A phenylalanine on a helix, with a loop of alanines and glycines nearby, marks the site considered here on an ATPase with chaperone activity from Rhizobacter sp. All structures and binding effects are computed estimates, and none has been tested by experiment.

The target sequence is: MYDHNQLEIPDAFAALYLSPGGNRPTATRAAVTARYEFCEDLANHLGEYARTQLHQFELSEAEVLLRCHAGLAGGAAGVNPGETGWVIHRLAEIEGWVCPELPALT

The starting design, a 91-residue minibinder, is: SEKEEILKELKEVVKNGDKEGFRELVIKFSVYLVMNGEFDKELLKEFFAAAAYFKSKEEAIEFFKNRFGDLLKDDLLKELIEEFEKVKKNQ

Structure prediction before any mutation:
């Protein structure tokens, strides 16, 4: 059974799936939607972990975000480099935190 | 440990037939991988095998490929499917 929900994919996420120069898609709408759903779910669930880290340790919001970024950056959770940046910015947005400058990924 | 807690919860969702709980737990597994910083093949095998209680083979492949794509190399996927089929057979 297919998902009945109409998802509006944020422009910033959809842009991850455009060719260099931004002139054509690199994935189907369905594939991009599935990636967006995963990344959004991940950002929301990371929020719970991030708040726990903040409360249990004397870490700044920025330190917590950079730790989450480092954990994503190697691809261990199945998140590619473009998506890594998006997930962390989304996490910061969900939590109401200021997102620090993130390390460049290749 | 966090991994032990995830495995304990996985057994409970399987025992209770809790399909939504299984879906949520896959996301917690993804969070664990972020915390761990390294892919955990052993834990993935447990989750993929558990999926036999909730999904067809084709659904499980699609679901885990969507989440872990490049990490599910052909050799690993073959191993996962073999174990999945053993679990399906025992249902």
């Amino acid at each position: 059974m297919y998902d009945h929900n109409q998802l509006e994919i944020p422009d910033a996420f959809a842009a991850l799936y455009l060719s260099p120069g931004g002139n054509r898609p690199t994935a189907t709408r369905a594939a991009v939607t599935a990636r967006y759903e995963f990344c959004e779910d991940l950002a929301n669930h990371l929020g719970e972990y991030a708040r726990t880290q903040l409360h249990q340790f004397e870490l700044s919001e920025a330190e917590v975000l950079l730790r989450c970024h480092a954990g994503l950056a190697g691809g261990a959770a199945g998140v590619n480099p473009g998506e890594t940046g998006w997930v962390i910015h989304r996490l910061a947005e969900i939590e109401g935190w200021v997102c620090p400058e993130l390390p460049a990924l290749t | 440990s966090e991994k032990e807690e995830i495995l304990k919860e996985l057994k409970e969702v399987v025992k209770n037939g809790d399909k939504e709980g299984f879906r949520e737990l896959v996301i917690k597994f993804s969070v664990y991988l972020v915390m761990n910083g390294e892919f955990d093949k052993e834990l993935l095998k447990e989750f993929f095998a558990a999926a036999a209680y909730f999904k067809s083979k084709e659904e499980a492949i699609e679901f885990f490929k969507n989440r872990f794509g490049d990490l599910l190399k052909d050799d690993l996927l073959k191993e996962l499917i073999e174990e999945f089929e053993k679990v399906k057979k025992n249902q």

The binder meets the target mainly through its second and fourth helices. Each mutant is made from, and compared with, the baseline, meaning the best design so far.

The first mutation, p.Ser30Ala, replaces a helix 2 serine that rests against target Phe38. Predicted binding is improved, and the mutant becomes the baseline. Ala30 keeps that contact, and binder Ile27 now reaches the same ring. Binder Leu71 gains target Ala77 and Gly78, while binder Val34 and Phe39 draw away from target Leu46 and Ala76, respectively. A methyl group probably suits this nonpolar spot better than a hydroxyl, and alanine also favors helices.

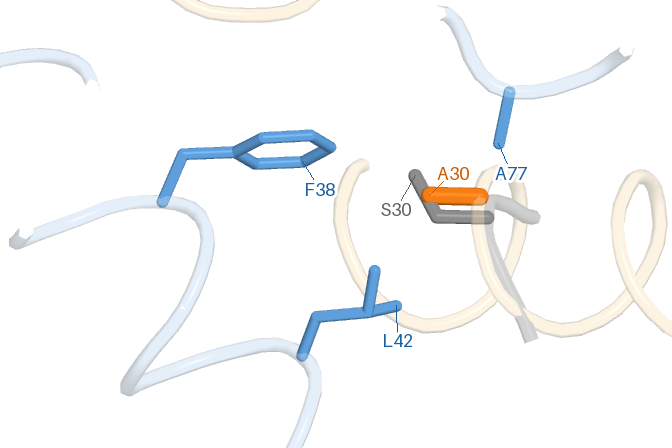
Binder p.Ser30Ala, with the old side chain gray, the new one orange, and target Phe38, Leu42 and Ala77 blue. Throughout, dashed lines are the polar contacts of just the one model drawn; the discussion ignores those that don't recur across predictions.

In helix 4, p.Phe68His changes a ring that lies against target Ala77. This is predicted to impair binding severely. Histidine only grazes target Ala77 and Gly78, and binder Leu71 trades target Ala77 for Ala76. The smaller, more polar ring seems a poor cover for this nonpolar loop.

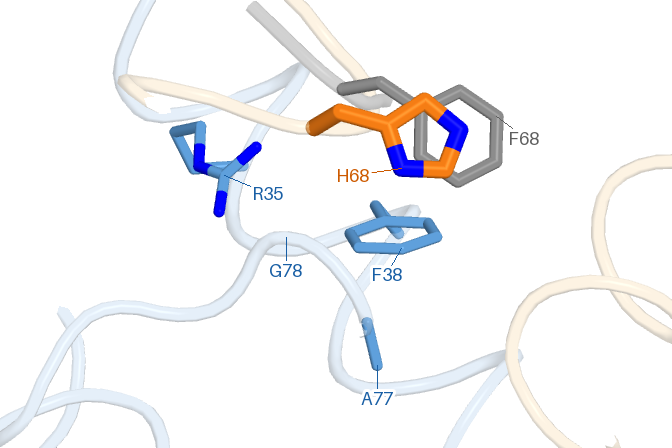
Binder p.Phe68His beside target Arg35, Phe38, Ala77 and Gly78.

With p.Ala30Trp, the alanine facing target Phe38 becomes the largest residue. The predicted effect is strongly negative. The model cannot place this mutant reliably, so its contacts are unknown, but there is probably too little room for an indole.

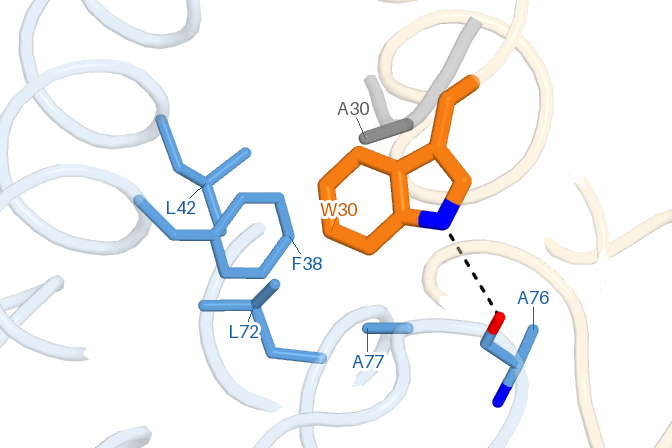
Binder p.Ala30Trp among target Phe38, Leu42, Leu72, Ala76 and Ala77.

The mutation p.Arg67Asn shortens a helix 4 residue that leans on target Phe38 and makes a backbone hydrogen bond to target Arg35. Predicted binding is greatly reduced. Both interactions persist, so the contacts alone do not explain the loss. Perhaps arginine's long aliphatic stem covers the ring better than a short amide can.

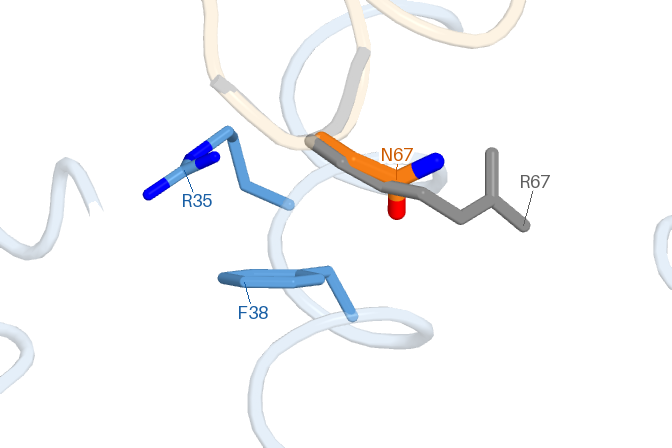
Binder p.Arg67Asn with target Arg35 and Phe38.

Next door, p.Asn66Gly strips the side chain from a residue that touches target Ala34 and also has a backbone hydrogen bond to target Arg35. Predicted binding is essentially unchanged, and the baseline stays. Glycine loses the packing but keeps the bond, which suggests that the side chain adds little.

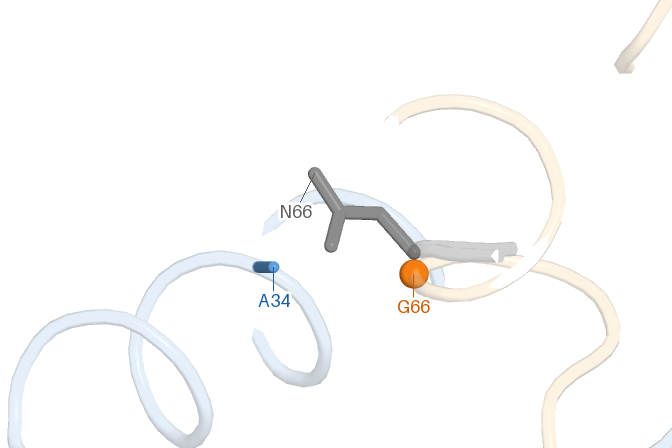
Binder p.Asn66Gly next to target Ala34.

In helix 5, p.Asn90Ala alters a residue with no persistent target contact. The mutation is predicted to be harmless, with no gain, and is not kept. Alanine likewise stays clear of the interface.

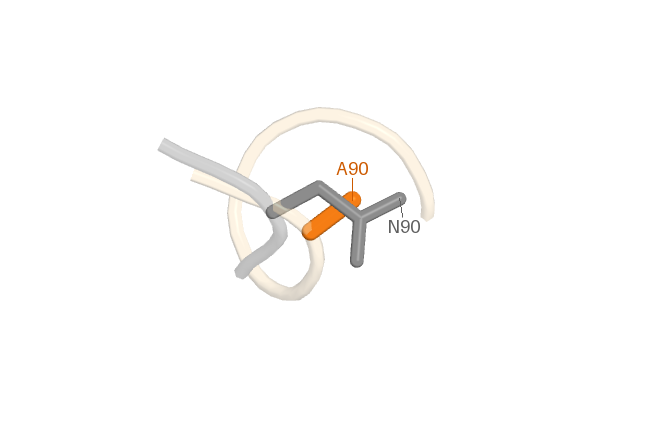
Binder p.Asn90Ala, with no target residue near enough to draw.

Back in helix 2, p.Ala30Gly removes the methyl group that meets target Phe38. This is predicted to destabilize the complex markedly. Glycine merely brushes target Leu42 and Ala77, and neither it nor binder Ile27 holds on to the target's ring. New contacts elsewhere, with target Leu46 and Ala76, do not compensate. Position 30 appears to need a small nonpolar side chain: serine is too polar, tryptophan too large, and glycine leaves a gap and may loosen the helix.

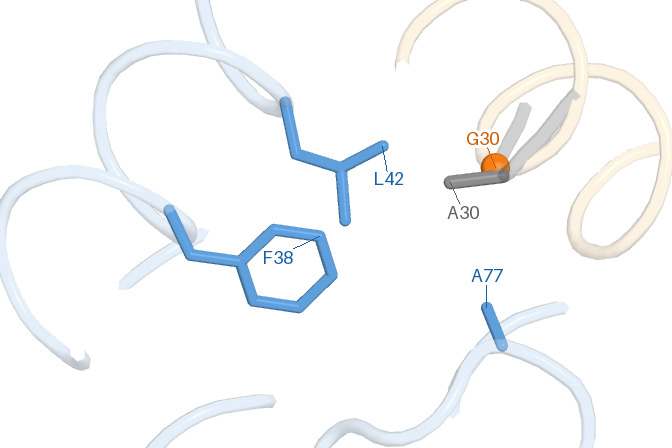
Binder p.Ala30Gly facing target Phe38, Leu42 and Ala77.

A double mutant combines p.Glu38Lys, at a binder loop residue that skims target Ala76, with p.Ala49Gly, at a helix 3 residue outside the interface. The predicted effect is neutral, and neither is carried forward. Lysine still only skims the target and glycine makes no lasting contact, so both positions seem peripheral.

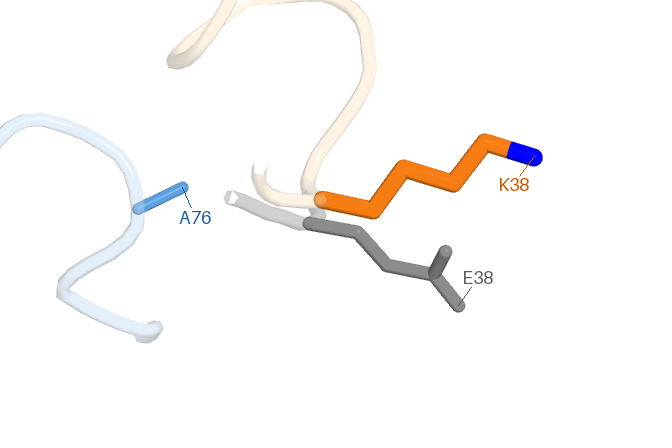
Binder p.Glu38Lys near target Ala76.

Another pair, p.Arg67Met and p.Phe68Lys, replaces both the arginine that engages target Arg35 and Phe38 and the ring against target Ala77. Predicted binding is sharply reduced. The binder shifts, leaving its Met67 in faint contact with target Gly78 and its Lys68 with target Gly74. Binder Ala30 gives way to Val26 at target Phe38, and binder Asn66 loses target Ala34 and Arg35. The two original residues probably help seat helix 4, although this mutant cannot separate their effects.

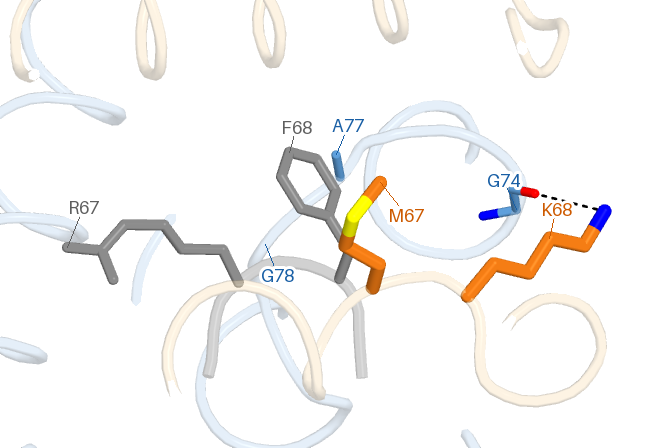
Binder p.Arg67Met and p.Phe68Lys, with the old binder laid onto the new pose, near target Gly74, Ala77 and Gly78.

In p.Glu24Asp, the helix 2 carboxylate that hydrogen-bonds to target His45 moves one methylene closer to the backbone. Predicted binding stays about the same, so glutamate remains. Aspartate also forms the bond, suggesting that either length serves.

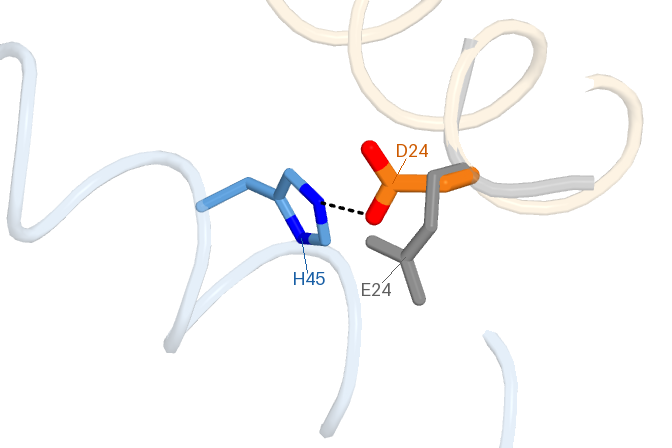
Binder p.Glu24Asp opposite target His45.

Farther along that helix, p.Leu33Phe enlarges a residue nestled against target Ala76 and Ala77. The mutation is predicted to be very harmful. Phenylalanine retains only the Ala76 contact. A rigid, flat ring may follow the contour of this loop less well than branched leucine.

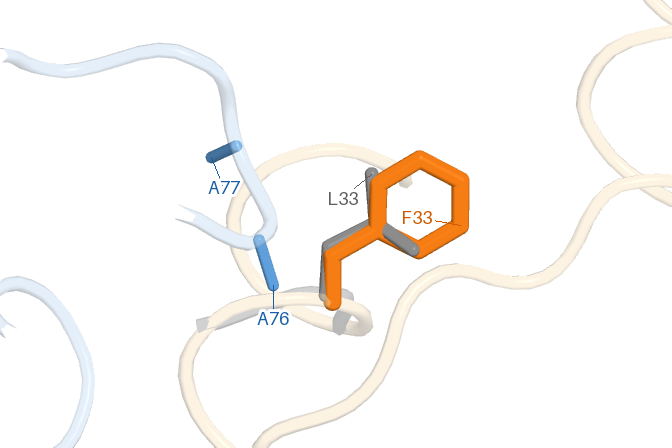
Binder p.Leu33Phe alongside target Ala76 and Ala77.

The mutation p.Phe39Tyr adds a hydroxyl to a binder loop residue in light contact with target Ala76. It is predicted to impair binding substantially. Tyrosine touches that alanine just as lightly, and binder Met35 even gains target Cys68, so the contacts offer no explanation. One possibility is that the hydroxyl disturbs the binder's own packing.

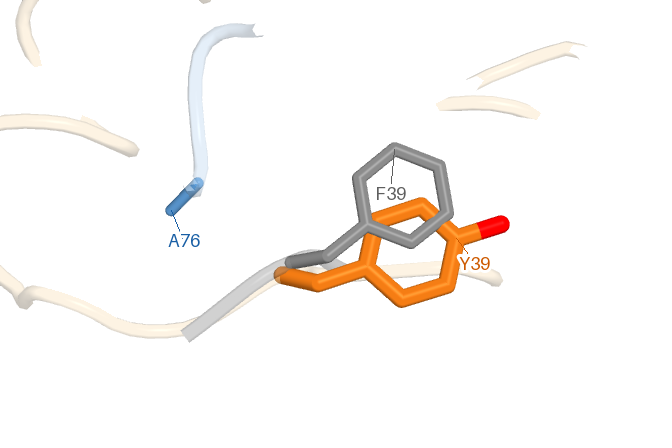
Binder p.Phe39Tyr close to target Ala76.

With p.Met35Ala, a long helix 2 side chain lying on target Tyr49 is cut to a methyl group. This is predicted to stabilize the complex, and the mutation joins p.Ser30Ala in the baseline. Alanine still meets the tyrosine, binder Val34 regains target Leu46, and binder Leu71 loses target Ala77. The shorter side chain may let the helix settle more snugly. The Leu46 contact is no guarantee by itself, since several poorer mutants also make it.

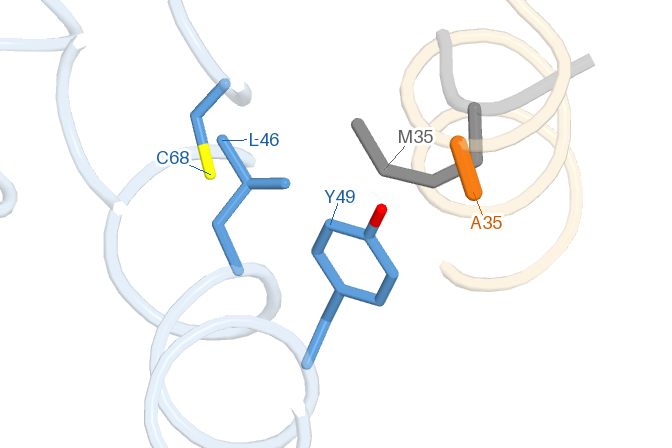
Binder p.Met35Ala with target Leu46, Tyr49 and Cys68.

On this baseline, p.Glu38Lys appears alone, reversing the charge of the loop residue that grazes target Ala76. Predicted binding is effectively unchanged, and the mutation is dropped. Lysine's contact is equally marginal, so charge here seems to matter little.

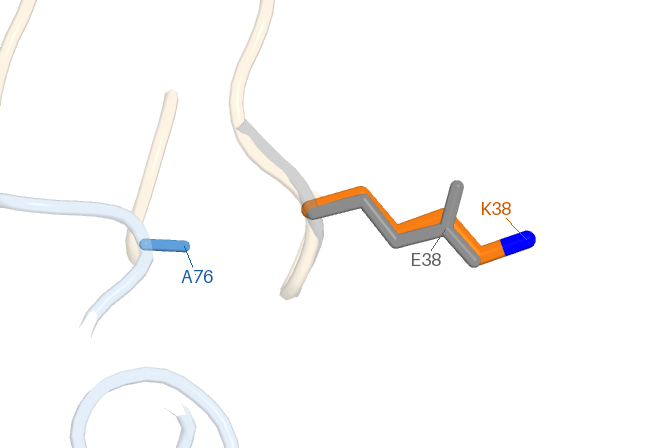
Binder p.Glu38Lys beside target Ala76.

The next mutant pairs p.Lys28Asp, at a helix 2 residue that brushes target His45, with p.Arg67Lys, at the residue engaging target Arg35 and Phe38. The predicted effect is positive, and both enter the baseline. Asp28 stays at the fringe of the histidine, while Lys67 preserves the backbone bond and the packing on the ring. These unchanged contacts do not explain the gain, and neither mutation can be credited alone. Lysine may be acceptable because, unlike asparagine or methionine, it shares arginine's combination of a long stem and a positive tip.

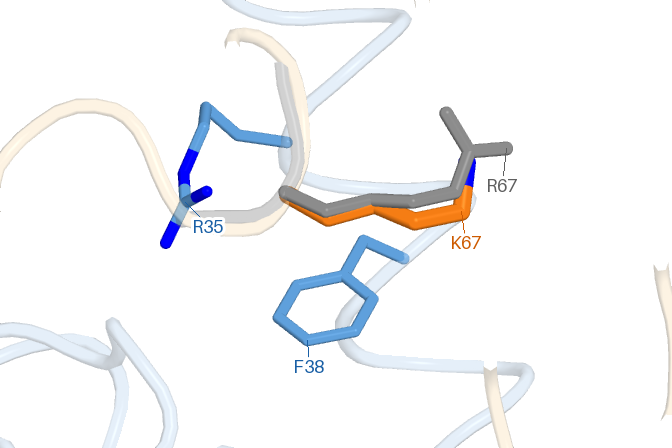
Binder p.Arg67Lys against target Arg35 and Phe38.

The mutation p.Val34Leu lengthens a helix 2 side chain seated among target Leu46, Cys68, Gly71 and Leu72. Predicted binding is reduced, so valine stays. Leucine loses target Cys68 and reaches target Tyr49 while keeping the other neighbors. The compact valine probably fits this hollow more closely.

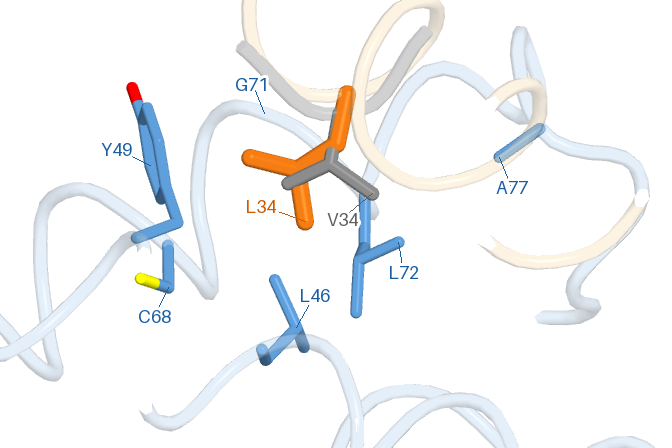
Binder p.Val34Leu amid target Leu46, Tyr49, Cys68, Gly71, Leu72 and Ala77.

The best design overall carries p.Lys28Asp, p.Ser30Ala, p.Met35Ala and p.Arg67Lys. Its predicted binding is greatly improved over the start, and its interface is modeled with confidence.

Its sequence is: SEKEEILKELKEVVKNGDKEGFRELVIDFAVYLVANGEFDKELLKEFFAAAAYFKSKEEAIEFFKNKFGDLLKDDLLKELIEEFEKVKKNQ

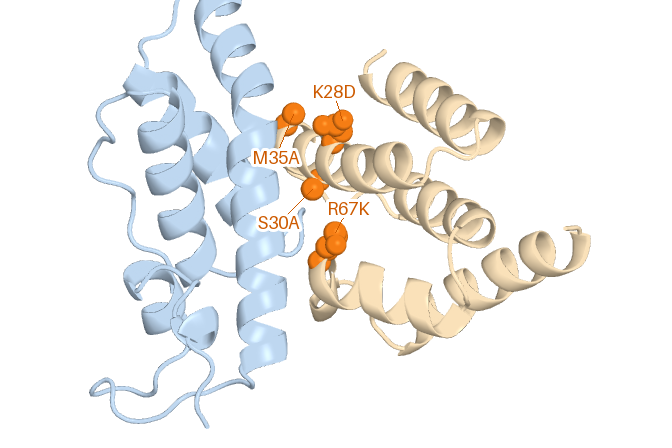
The whole final complex, with the target pale blue, the binder pale orange, and side chains that differ from the start as orange spheres.

For this target, the predictions favor a helix 2 face of compact nonpolar side chains. Binder Ile27 and Ala30 cover target Phe38, binder Val31 and Ala35 meet target Tyr49, and binder Val34 sits between target Leu46 and Leu72. At the polar edge, binder Arg23 forms a salt bridge with target Asp41, and either acidic residue at binder position 24 hydrogen-bonds to target His45. The roles of binder Arg23, Ile27 and Val31 rest on modeled contacts alone, as no mutant changes them.

The target loop around Ala77 is best matched, in these models, by leucine at binder position 33 and phenylalanine at 68. Binder positions 66 and 67 make backbone hydrogen bonds to target Arg35, with a long, positively charged side chain favored at 67 beside target Phe38. The predictions argue against extra bulk at binder positions 30, 33 and 34, glycine at 30, a short amide at 67, polar replacements at 68, and tyrosine at 39.